The target is a putative pre-16S rRNA nuclease from a Chloroflexota bacterium.

Target sequence: MLKIKMNILSIDHGDKRIGFAIGNSIRKISTPLTQITNSSLDFVISQIKSLIIQYEIEQIIIGIPFNEDGGDSLQSLKVRDFANIIKTELNLVVLGVDERFSSIDSEKLLIDIDVSRKKRKKSLDSLSASIILKRYFNNEECVRL

Starting minibinder: DKFTAEELAEELEDAFEKMQSAYEEMQEKQAEGDDEKVLDLFQKFIFYFQMAKSALEEFEELDDEDLEDLAREFRRRFRFFRQVLLYYRRYFRR

The two are predicted to dock like this:
């Protein structure tokens, strides 16, 4: 019937905030959503369940902040734990997207949009769920979690 | 890979249905003063608007004279939803 129903939820997991984006892998669309506070696991899981129903999500991707050498950082271990919980609770495929060199990708994007030097530096300290999803569309290197 | 005209039309109809449903609910929640819910629905509207735009662009690329009346109808419907998009972008700009 509808061949293009592969909708994807992208997650940018942080200690204080969690960012989301909705995309479609066939159309290569990425739409950022409102962030939520990382207040409790139960709250976060309920919000993700709502998004899954609302957008008919079939797959989840999550950014993994590896160390430069490819090993796990403290933050990447937290993200792996979170991903395992999501996989168990929601029974969906969860793929990890390697966040190494994300500052380079963000700098290229900011150069194209002609933002100030100060804002570019501040933006290089963060990665949004929408960027994670765009990297997924452009890169087949994913980690099964 | 290439979608058929029928597949693209089904995709467009689905996206238009989703946008119409979101729009109707946005009007209801706006009347209730529930701007948080309006914003959630508007994000859903934006997603399907992008889906419709992409599908319509591919439908136009078929460049099939036998499909011109259908393409005209899809363009008309897309223009309507574009006006809805612009209205709510202004609504949330404040």
């Amino acid at each position: 019937m509808l061949k293009i129903k592969m909708n994807i939820l992208s997650i940018d997991h942080g200690d204080k905030r969690i960012g989301f984006a909705i995309g479609n892998s066939i159309r290569k669309i990425s739409t950022p959503l409102t962030q939520i506070t990382n207040s409790s696991l139960d709250f976060v899981i309920s919000q993700i369940k709502s998004l899954i129903i609302q957008y008919e999500i079939e797959q989840i991707i999550i950014g993994i902040p590896f160390n430069e050498d490819g090993g796990d950082s403290l933050q990447s271990l937290k993200v792996r734990d979170f991903a395992n919980i999501i996989k168990t609770e929601l029974n969906l495929v969860v793929l990890g997207v390697d966040e190494r060199f994300s500052s380079i990708d963000s700098e290229k994007l900011l150069i194209d949009i002609d933002v100030s030097r100060k804002k570019r530096k501040k933006s290089l300290d963060s990665l949004s769920a929408s960027i994670i999803l765009k990297r997924y569309f452009n890169n087949e290197e994913c980690v099964r979690l | 890979d290439k979608f058929t005209a029928e597949e693209l039309a089904e995709e467009l109809e689905d996206a238009f249905e989703k946008m119409q449903s979101a729009y109707e609910e946005m009007q209801e929640k706006q009347a209730e003063g529930d701007d948080e819910k309006v914003l959630d629905l508007f994000q859903k509207f934006i997603f399907y608007f992008q889906m419709a735009k992409s599908a319509l662009e591919e439908f136009e690329e078929l460049d099939d004279e036998d499909l011109e009346d259908l393409a005209r109808e899809f363009r008309r419907r897309f223009r309507f939803f574009r006006q809805v998009l612009l209205y709510y972008r202004r609504y949330f700009r404040r």

All structures and binding effects here were computed, so however plausible, they remain unmeasured predictions.

The Lys44Phe substitution was predicted to enhance affinity for the target. In the binder's second helix, Lys44 had packed against the target's Gln54 and Tyr55, with a backbone hydrogen bond to the latter. Phenylalanine kept these contacts, and its ring probably suited the neighbouring tyrosine better than a flexible, charged chain. This variant became the reference, the design to beat.

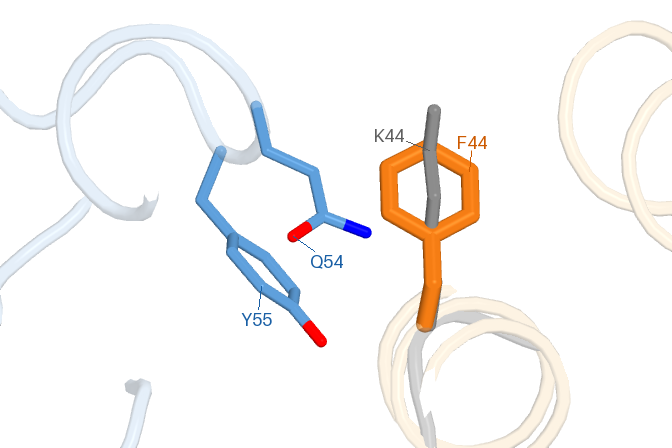
Lys44Phe beside target Gln54 and Tyr55, with the old binder laid onto the new pose: old side chain gray, new orange, target blue. These views use one predicted model apiece and draw its polar contacts as dashes; the discussion ignores those that don't recur across predictions.

Carrying Glu10Leu/Glu11Arg/Ala55Arg, the binder was expected to bind far worse than the reference. No reliable complex emerged. Binder residues 10 and 55 had only grazed the target, but Glu11, in the first helix, had formed a salt bridge with its Arg27. Two new arginines near that positive charge may have repelled it.

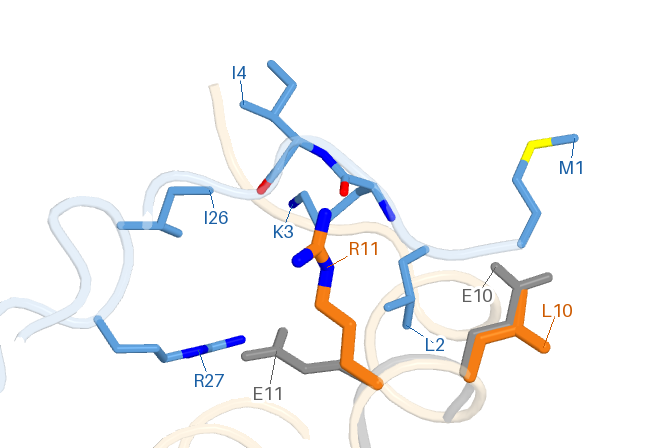
Glu11Arg and Glu10Leu near target Leu2 and Arg27, with the variant laid onto the earlier pose.

The Phe47Trp variant's affinity was estimated to be far lower than the reference's, and its placement was uncertain. From the second helix, Phe47 had nestled among the target's Asn7, Ile22, Gly23, Asn24, Ile29, Thr31 and Tyr55, a pocket built mostly from strands. Tryptophan's double ring was probably too large for it.

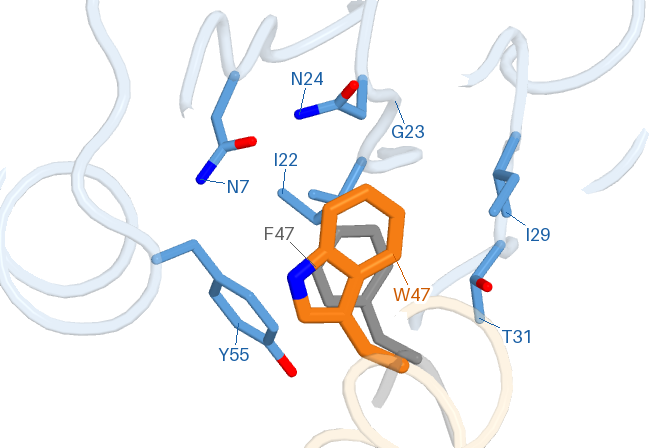
Phe47Trp among target Ile22, Gly23, Ile29 and Tyr55.

The Glu11Val/Phe47Trp/Phe92Glu substitutions sharply reduced predicted affinity, leaving no dependable pose. Tryptophan alone had already done as much, so little could be learned about removing Glu11's bridge to target Arg27 or replacing Phe92, a third-helix residue with no lasting target contact.

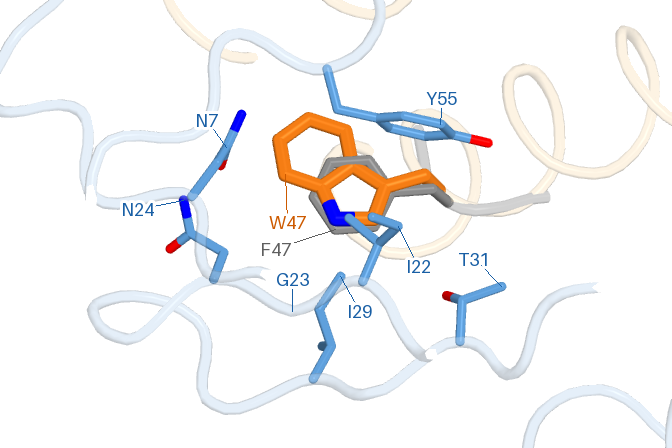
Phe47Trp near target Ile22, Ile29 and Tyr55, with the variant laid onto the earlier pose.

With Phe47Leu/Ser54Ala, modelled binding was much weaker than the reference's. The binder found no convincing position. Leucine may have underfilled the pocket, while alanine lacked the hydroxyl with which Ser54, further along the second helix, could hydrogen-bond to target Arg27. Either change could have been responsible.

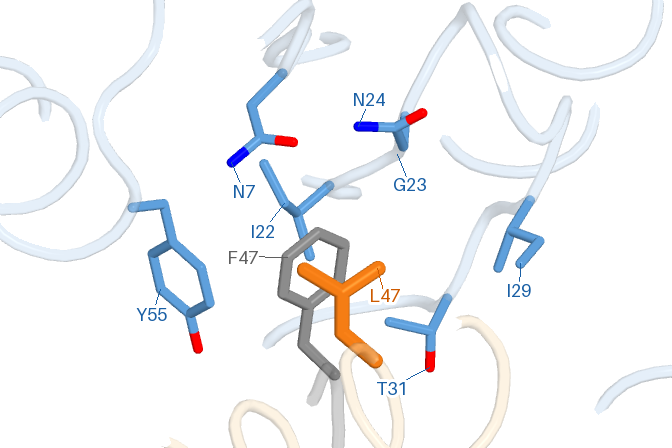
Phe47Leu among target Asn7, Ile22, Ile29 and Tyr55.

Affinity for the Phe3Gln/Leu8Tyr/Phe44Met variant was estimated to be far below the reference's, with no trustworthy pose. The binder gave up two aromatic contacts: Phe3, in its opening loop, against target Ile26, and Phe44 against Gln54 and Tyr55. It also placed a bulkier residue where Leu8 had brushed Arg27. These effects could not be separated.

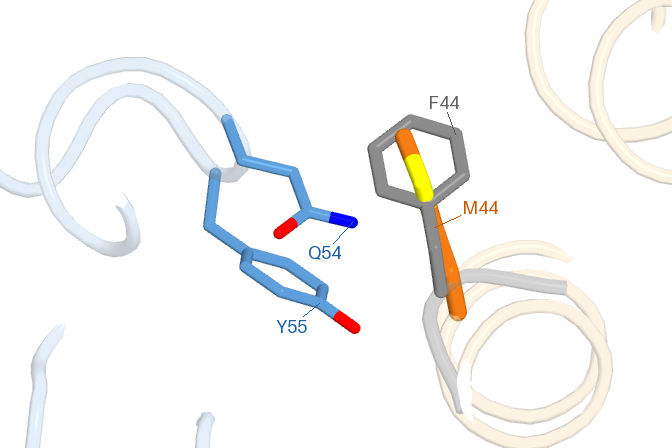
Phe44Met beside target Gln54 and Tyr55.

The Phe47Val/Arg89Lys/Arg94Glu substitutions were predicted to reduce affinity greatly, and the binding mode was unresolved. Near the binder's tail, Arg89 had only skimmed target Ile113 and Asp114, and Arg94 had no stable partner. Valine was therefore the main suspect, being presumably too short to fill Phe47's pocket.

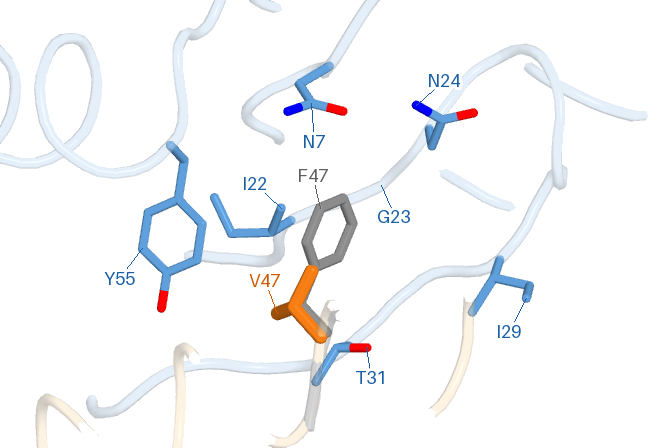
Phe47Val among target Ile22, Gly23, Ile29 and Tyr55.

Carrying Leu39Val, the binder was expected to bind much like the reference. Leucine, early in the second helix, had lightly touched target Thr34, and valine did the same while also grazing Val115. This peripheral position apparently accepted either hydrophobic residue, and leucine stayed.

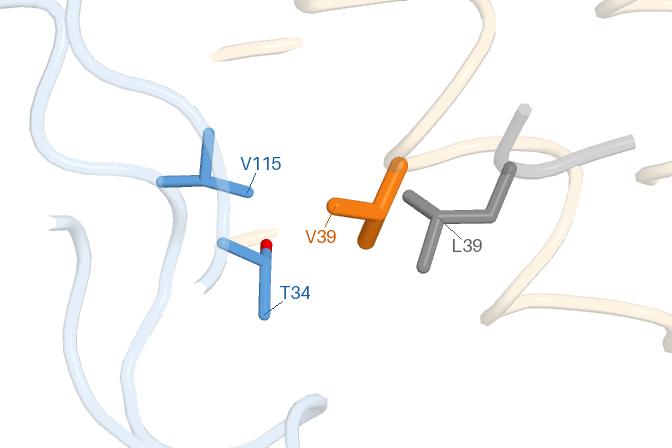
Leu39Val near target Thr34 and Val115.

The Phe44Pro/Glu58Arg/Phe92Tyr variant's estimated affinity fell far short of the reference's, and no credible complex formed. Proline removed the ring beside target Tyr55 and may have distorted the second helix. Further along that helix, arginine replaced Glu58's salt bridge to target Arg27 with a like charge. Both seemed likelier causes than the change at Phe92, which had no regular target contact.

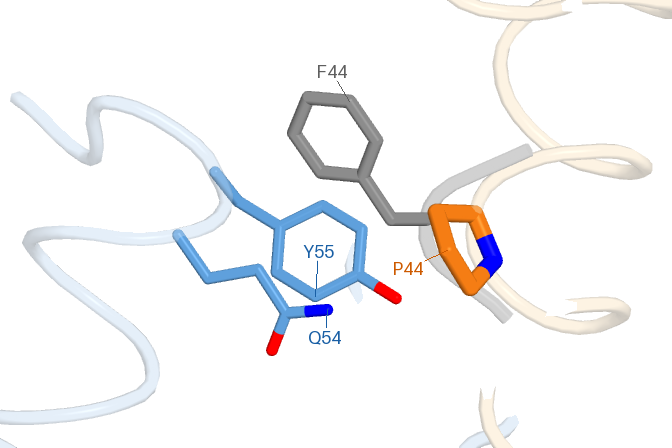
Phe44Pro beside target Gln54 and Tyr55.

The Met51Leu/Glu58Ala substitutions lowered predicted affinity. Leucine, in the second helix, packed against the same target residues as methionine had: Asn24, Arg27 and Ile29. Alanine, however, lost the salt bridge and hardly reached Arg27. That was the visible cost, although branched leucine may also have fitted less well.

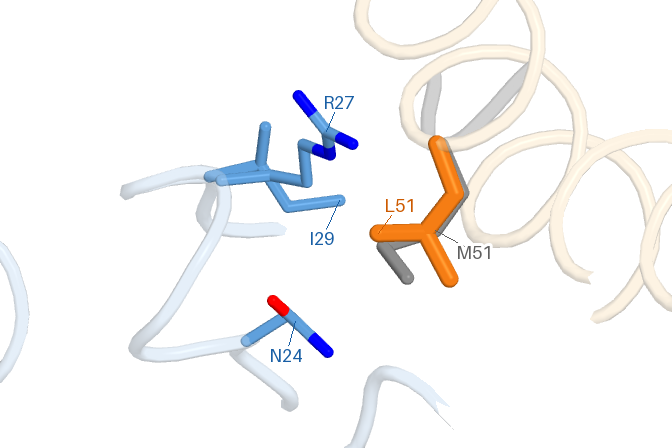
Met51Leu against target Asn24, Arg27 and Ile29.

Carrying Phe3His/Met51Tyr, the binder was modelled as binding worse than the reference. Histidine merely brushed target Ile26 and Arg27, whereas phenylalanine had packed against Ile26. Tyrosine kept methionine's three partners, but binder Lys18 lost its salt bridge with target Glu56. Weaker hydrophobic packing at position 3 or a stiffer residue at 51 could have contributed.

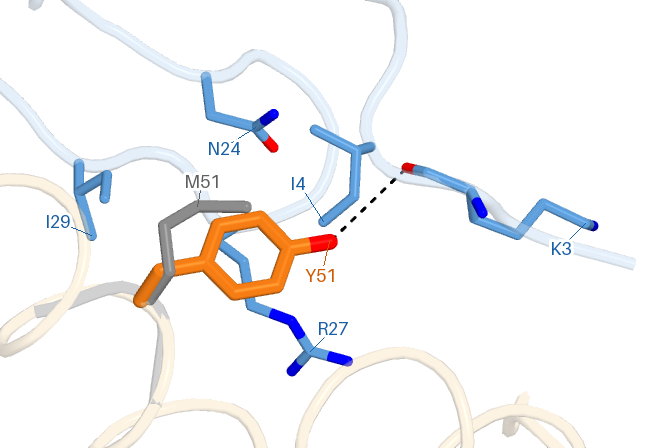
Met51Tyr among target Ile4, Asn24, Arg27 and Ile29.

The Glu10Ala/Arg93Asn variant's affinity was estimated to be higher than the reference's. Glu10 had grazed target Met1 and Leu2, and alanine grazed only Leu2. At the end of the third helix, Arg93 had lain near target Arg120, while asparagine lightly touched the stretch from Asp114 to Arg117. Relief of charge repulsion was possible, but such faint contacts did not really explain the gain. Both mutations were carried forward.

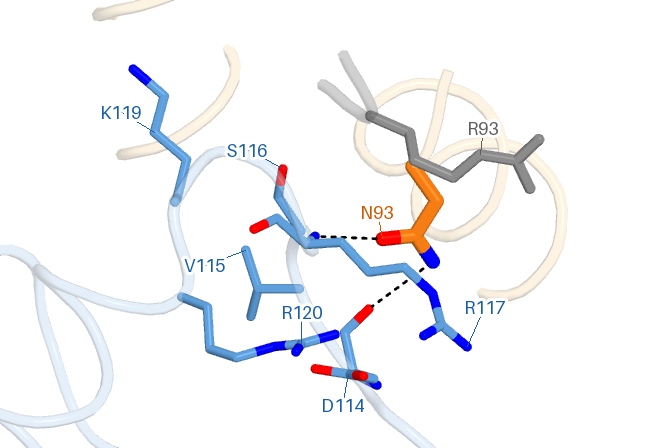
Arg93Asn near target Asp114, Val115, Ser116, Arg117 and Arg120.

The Asp14Tyr/Gln43His/Gln50Lys substitutions enhanced predicted affinity. In the first helix, Tyr14 kept aspartate's packing on target Leu2 and added a hydrogen bond to Glu56, an unpromising partner for an acid. In the second, His43 stayed against target Leu33 but traded a hydrogen bond with Thr34 for one with Asp125.

Lys50 retained glutamine's packing on target Ile29 and hydrogen bond to Thr31. Its longer, charged chain also packed on Ile113, hydrogen-bonded to the Ser30 backbone and formed a salt bridge with Asp114. Elsewhere, binder Phe49 gained contact with Ile113, while the Lys18 bridge to Glu56 and Phe47's packing on Thr31 were lost. A better match to the target's acidic residues may have helped, though no single mutation could be credited. All three entered the reference.

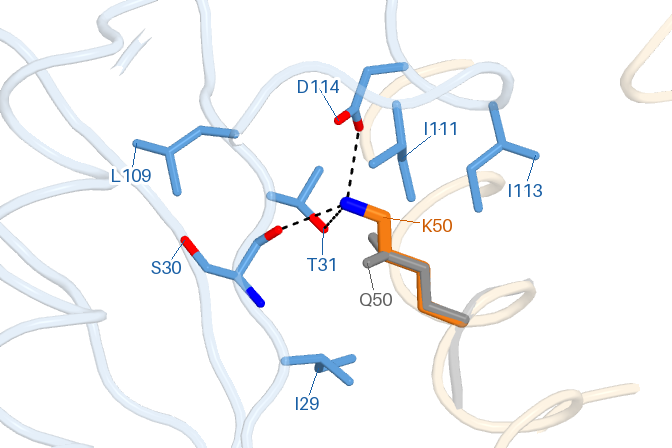
Gln50Lys among target Ile29, Ser30, Thr31, Ile113 and Asp114.

With Phe47Tyr, the binder was expected to bind worse than the reference. Tyrosine occupied the same pocket, exchanged packing on target Asn24 for Thr31, and added hydrogen bonds to Asn7 and the Gly23 backbone. Those bonds perhaps failed to repay the cost of burying a hydroxyl in a space already well matched to phenylalanine.

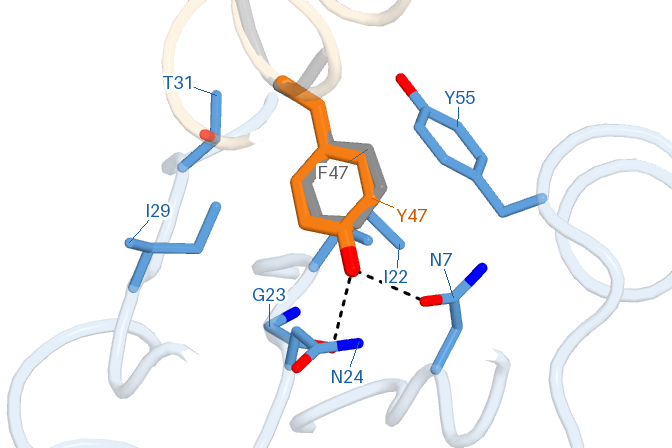
Phe47Tyr among target Asn7, Ile22, Gly23, Thr31 and Tyr55.

The Phe42Leu/Asp63Gly variant's affinity was estimated to be lower than the reference's. Neither original residue had consistently touched the target, and loop residue Gly63 did not either. Leu42, in the second helix, now packed on target Ile113, and binder Phe92 reached Val115. Meanwhile, Phe49 and Lys50 lost their packing on Ile113, and Ile46 left target Thr31. This reshuffling offered no clear cause, and the binder's own fold may have been affected.

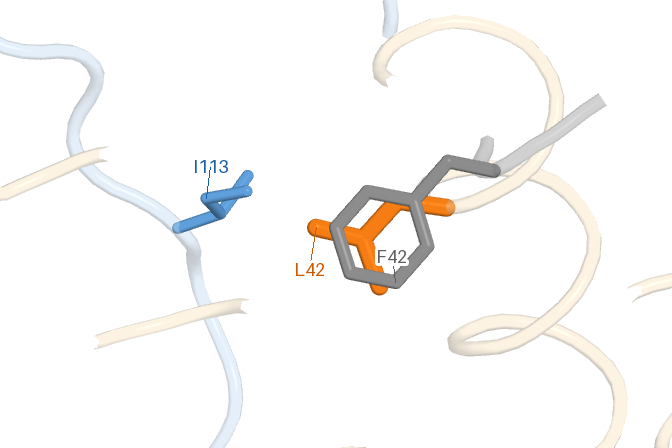
Phe42Leu beside target Ile113.

The Phe49Lys substitution was roughly neutral for predicted affinity. Phenylalanine had packed on target Ile113 from the second helix, whereas lysine found no lasting partner. Binder Lys50 also lost its packing on Ile113 and its bridge to Asp114, and Ile46 lost Thr31. These contacts thus appeared dispensable, but the reference kept Phe49.

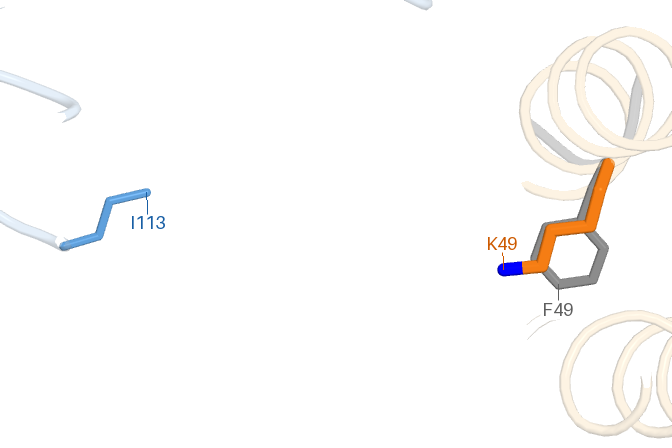
Phe49Lys near target Ile113.

Carrying Phe78Leu/Gln83Arg, the binder was predicted to bind about as well as the reference. Neither third-helix position made steady contact with the target before or after, which probably explained the tolerance. Binder Lys50 gained a salt bridge with target Asp112, while Arg89 lost its hydrogen bond and packing there and Phe3 lost contact with target Ile4. The mutations were not kept.

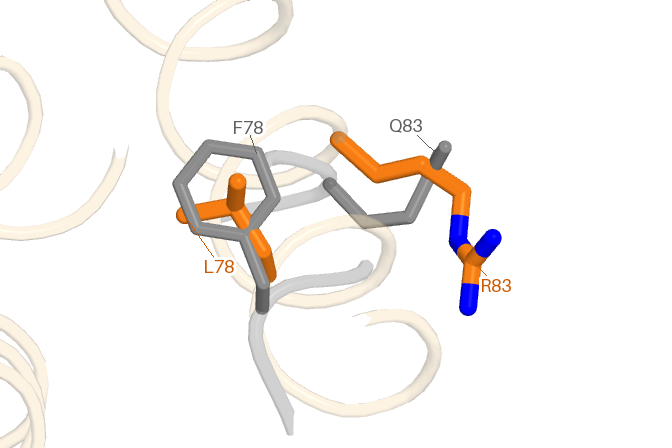
Phe78Leu and Gln83Arg, with no target residue close enough to be drawn.

The best design overall combined Glu10Ala/Asp14Tyr/Gln43His/Lys44Phe/Gln50Lys/Arg93Asn. It was predicted to bind far better than the starting minibinder, with a confidently modelled interface.

Final minibinder: DKFTAEELAAELEYAFEKMQSAYEEMQEKQAEGDDEKVLDLFHFFIFYFKMAKSALEEFEELDDEDLEDLAREFRRRFRFFRQVLLYYRRYFNR

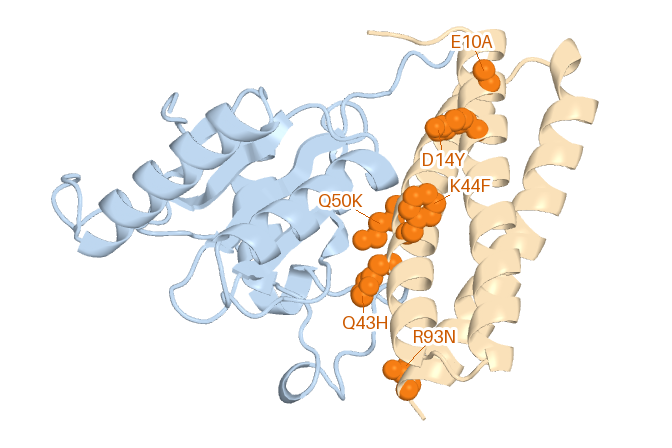
The whole final complex, with the target pale blue, the binder pale orange and side chains that differ from the start as orange spheres.

The predictions favored an interface carried by the binder's second helix, with Phe47 in the pocket around target Ile22, Gly23, Ile29 and Tyr55. Tryptophan and tyrosine each fared worse there, as did variants containing leucine or valine. They also favored phenylalanine over lysine at binder position 44, against target Tyr55.

Evidence from combined mutations was less direct. It supported keeping binder Glu11, Ser54 and Glu58 as acidic or hydrogen-bonding partners for target Arg27, with flexible Met51 alongside and hydrophobic Phe3 on target Ile26. Tyr14, His43 and Lys50 were favored as a group, offering hydrogen-bond donors and a positive charge to the target's acidic residues, as was the Ala10 and Asn93 pair at the edges. Positions 39, 49, 78 and 83 tolerated the changes tried. On the whole, the predictions argued against resizing Phe47 or making it polar, putting proline in the second helix, or placing positive charge beside target Arg27.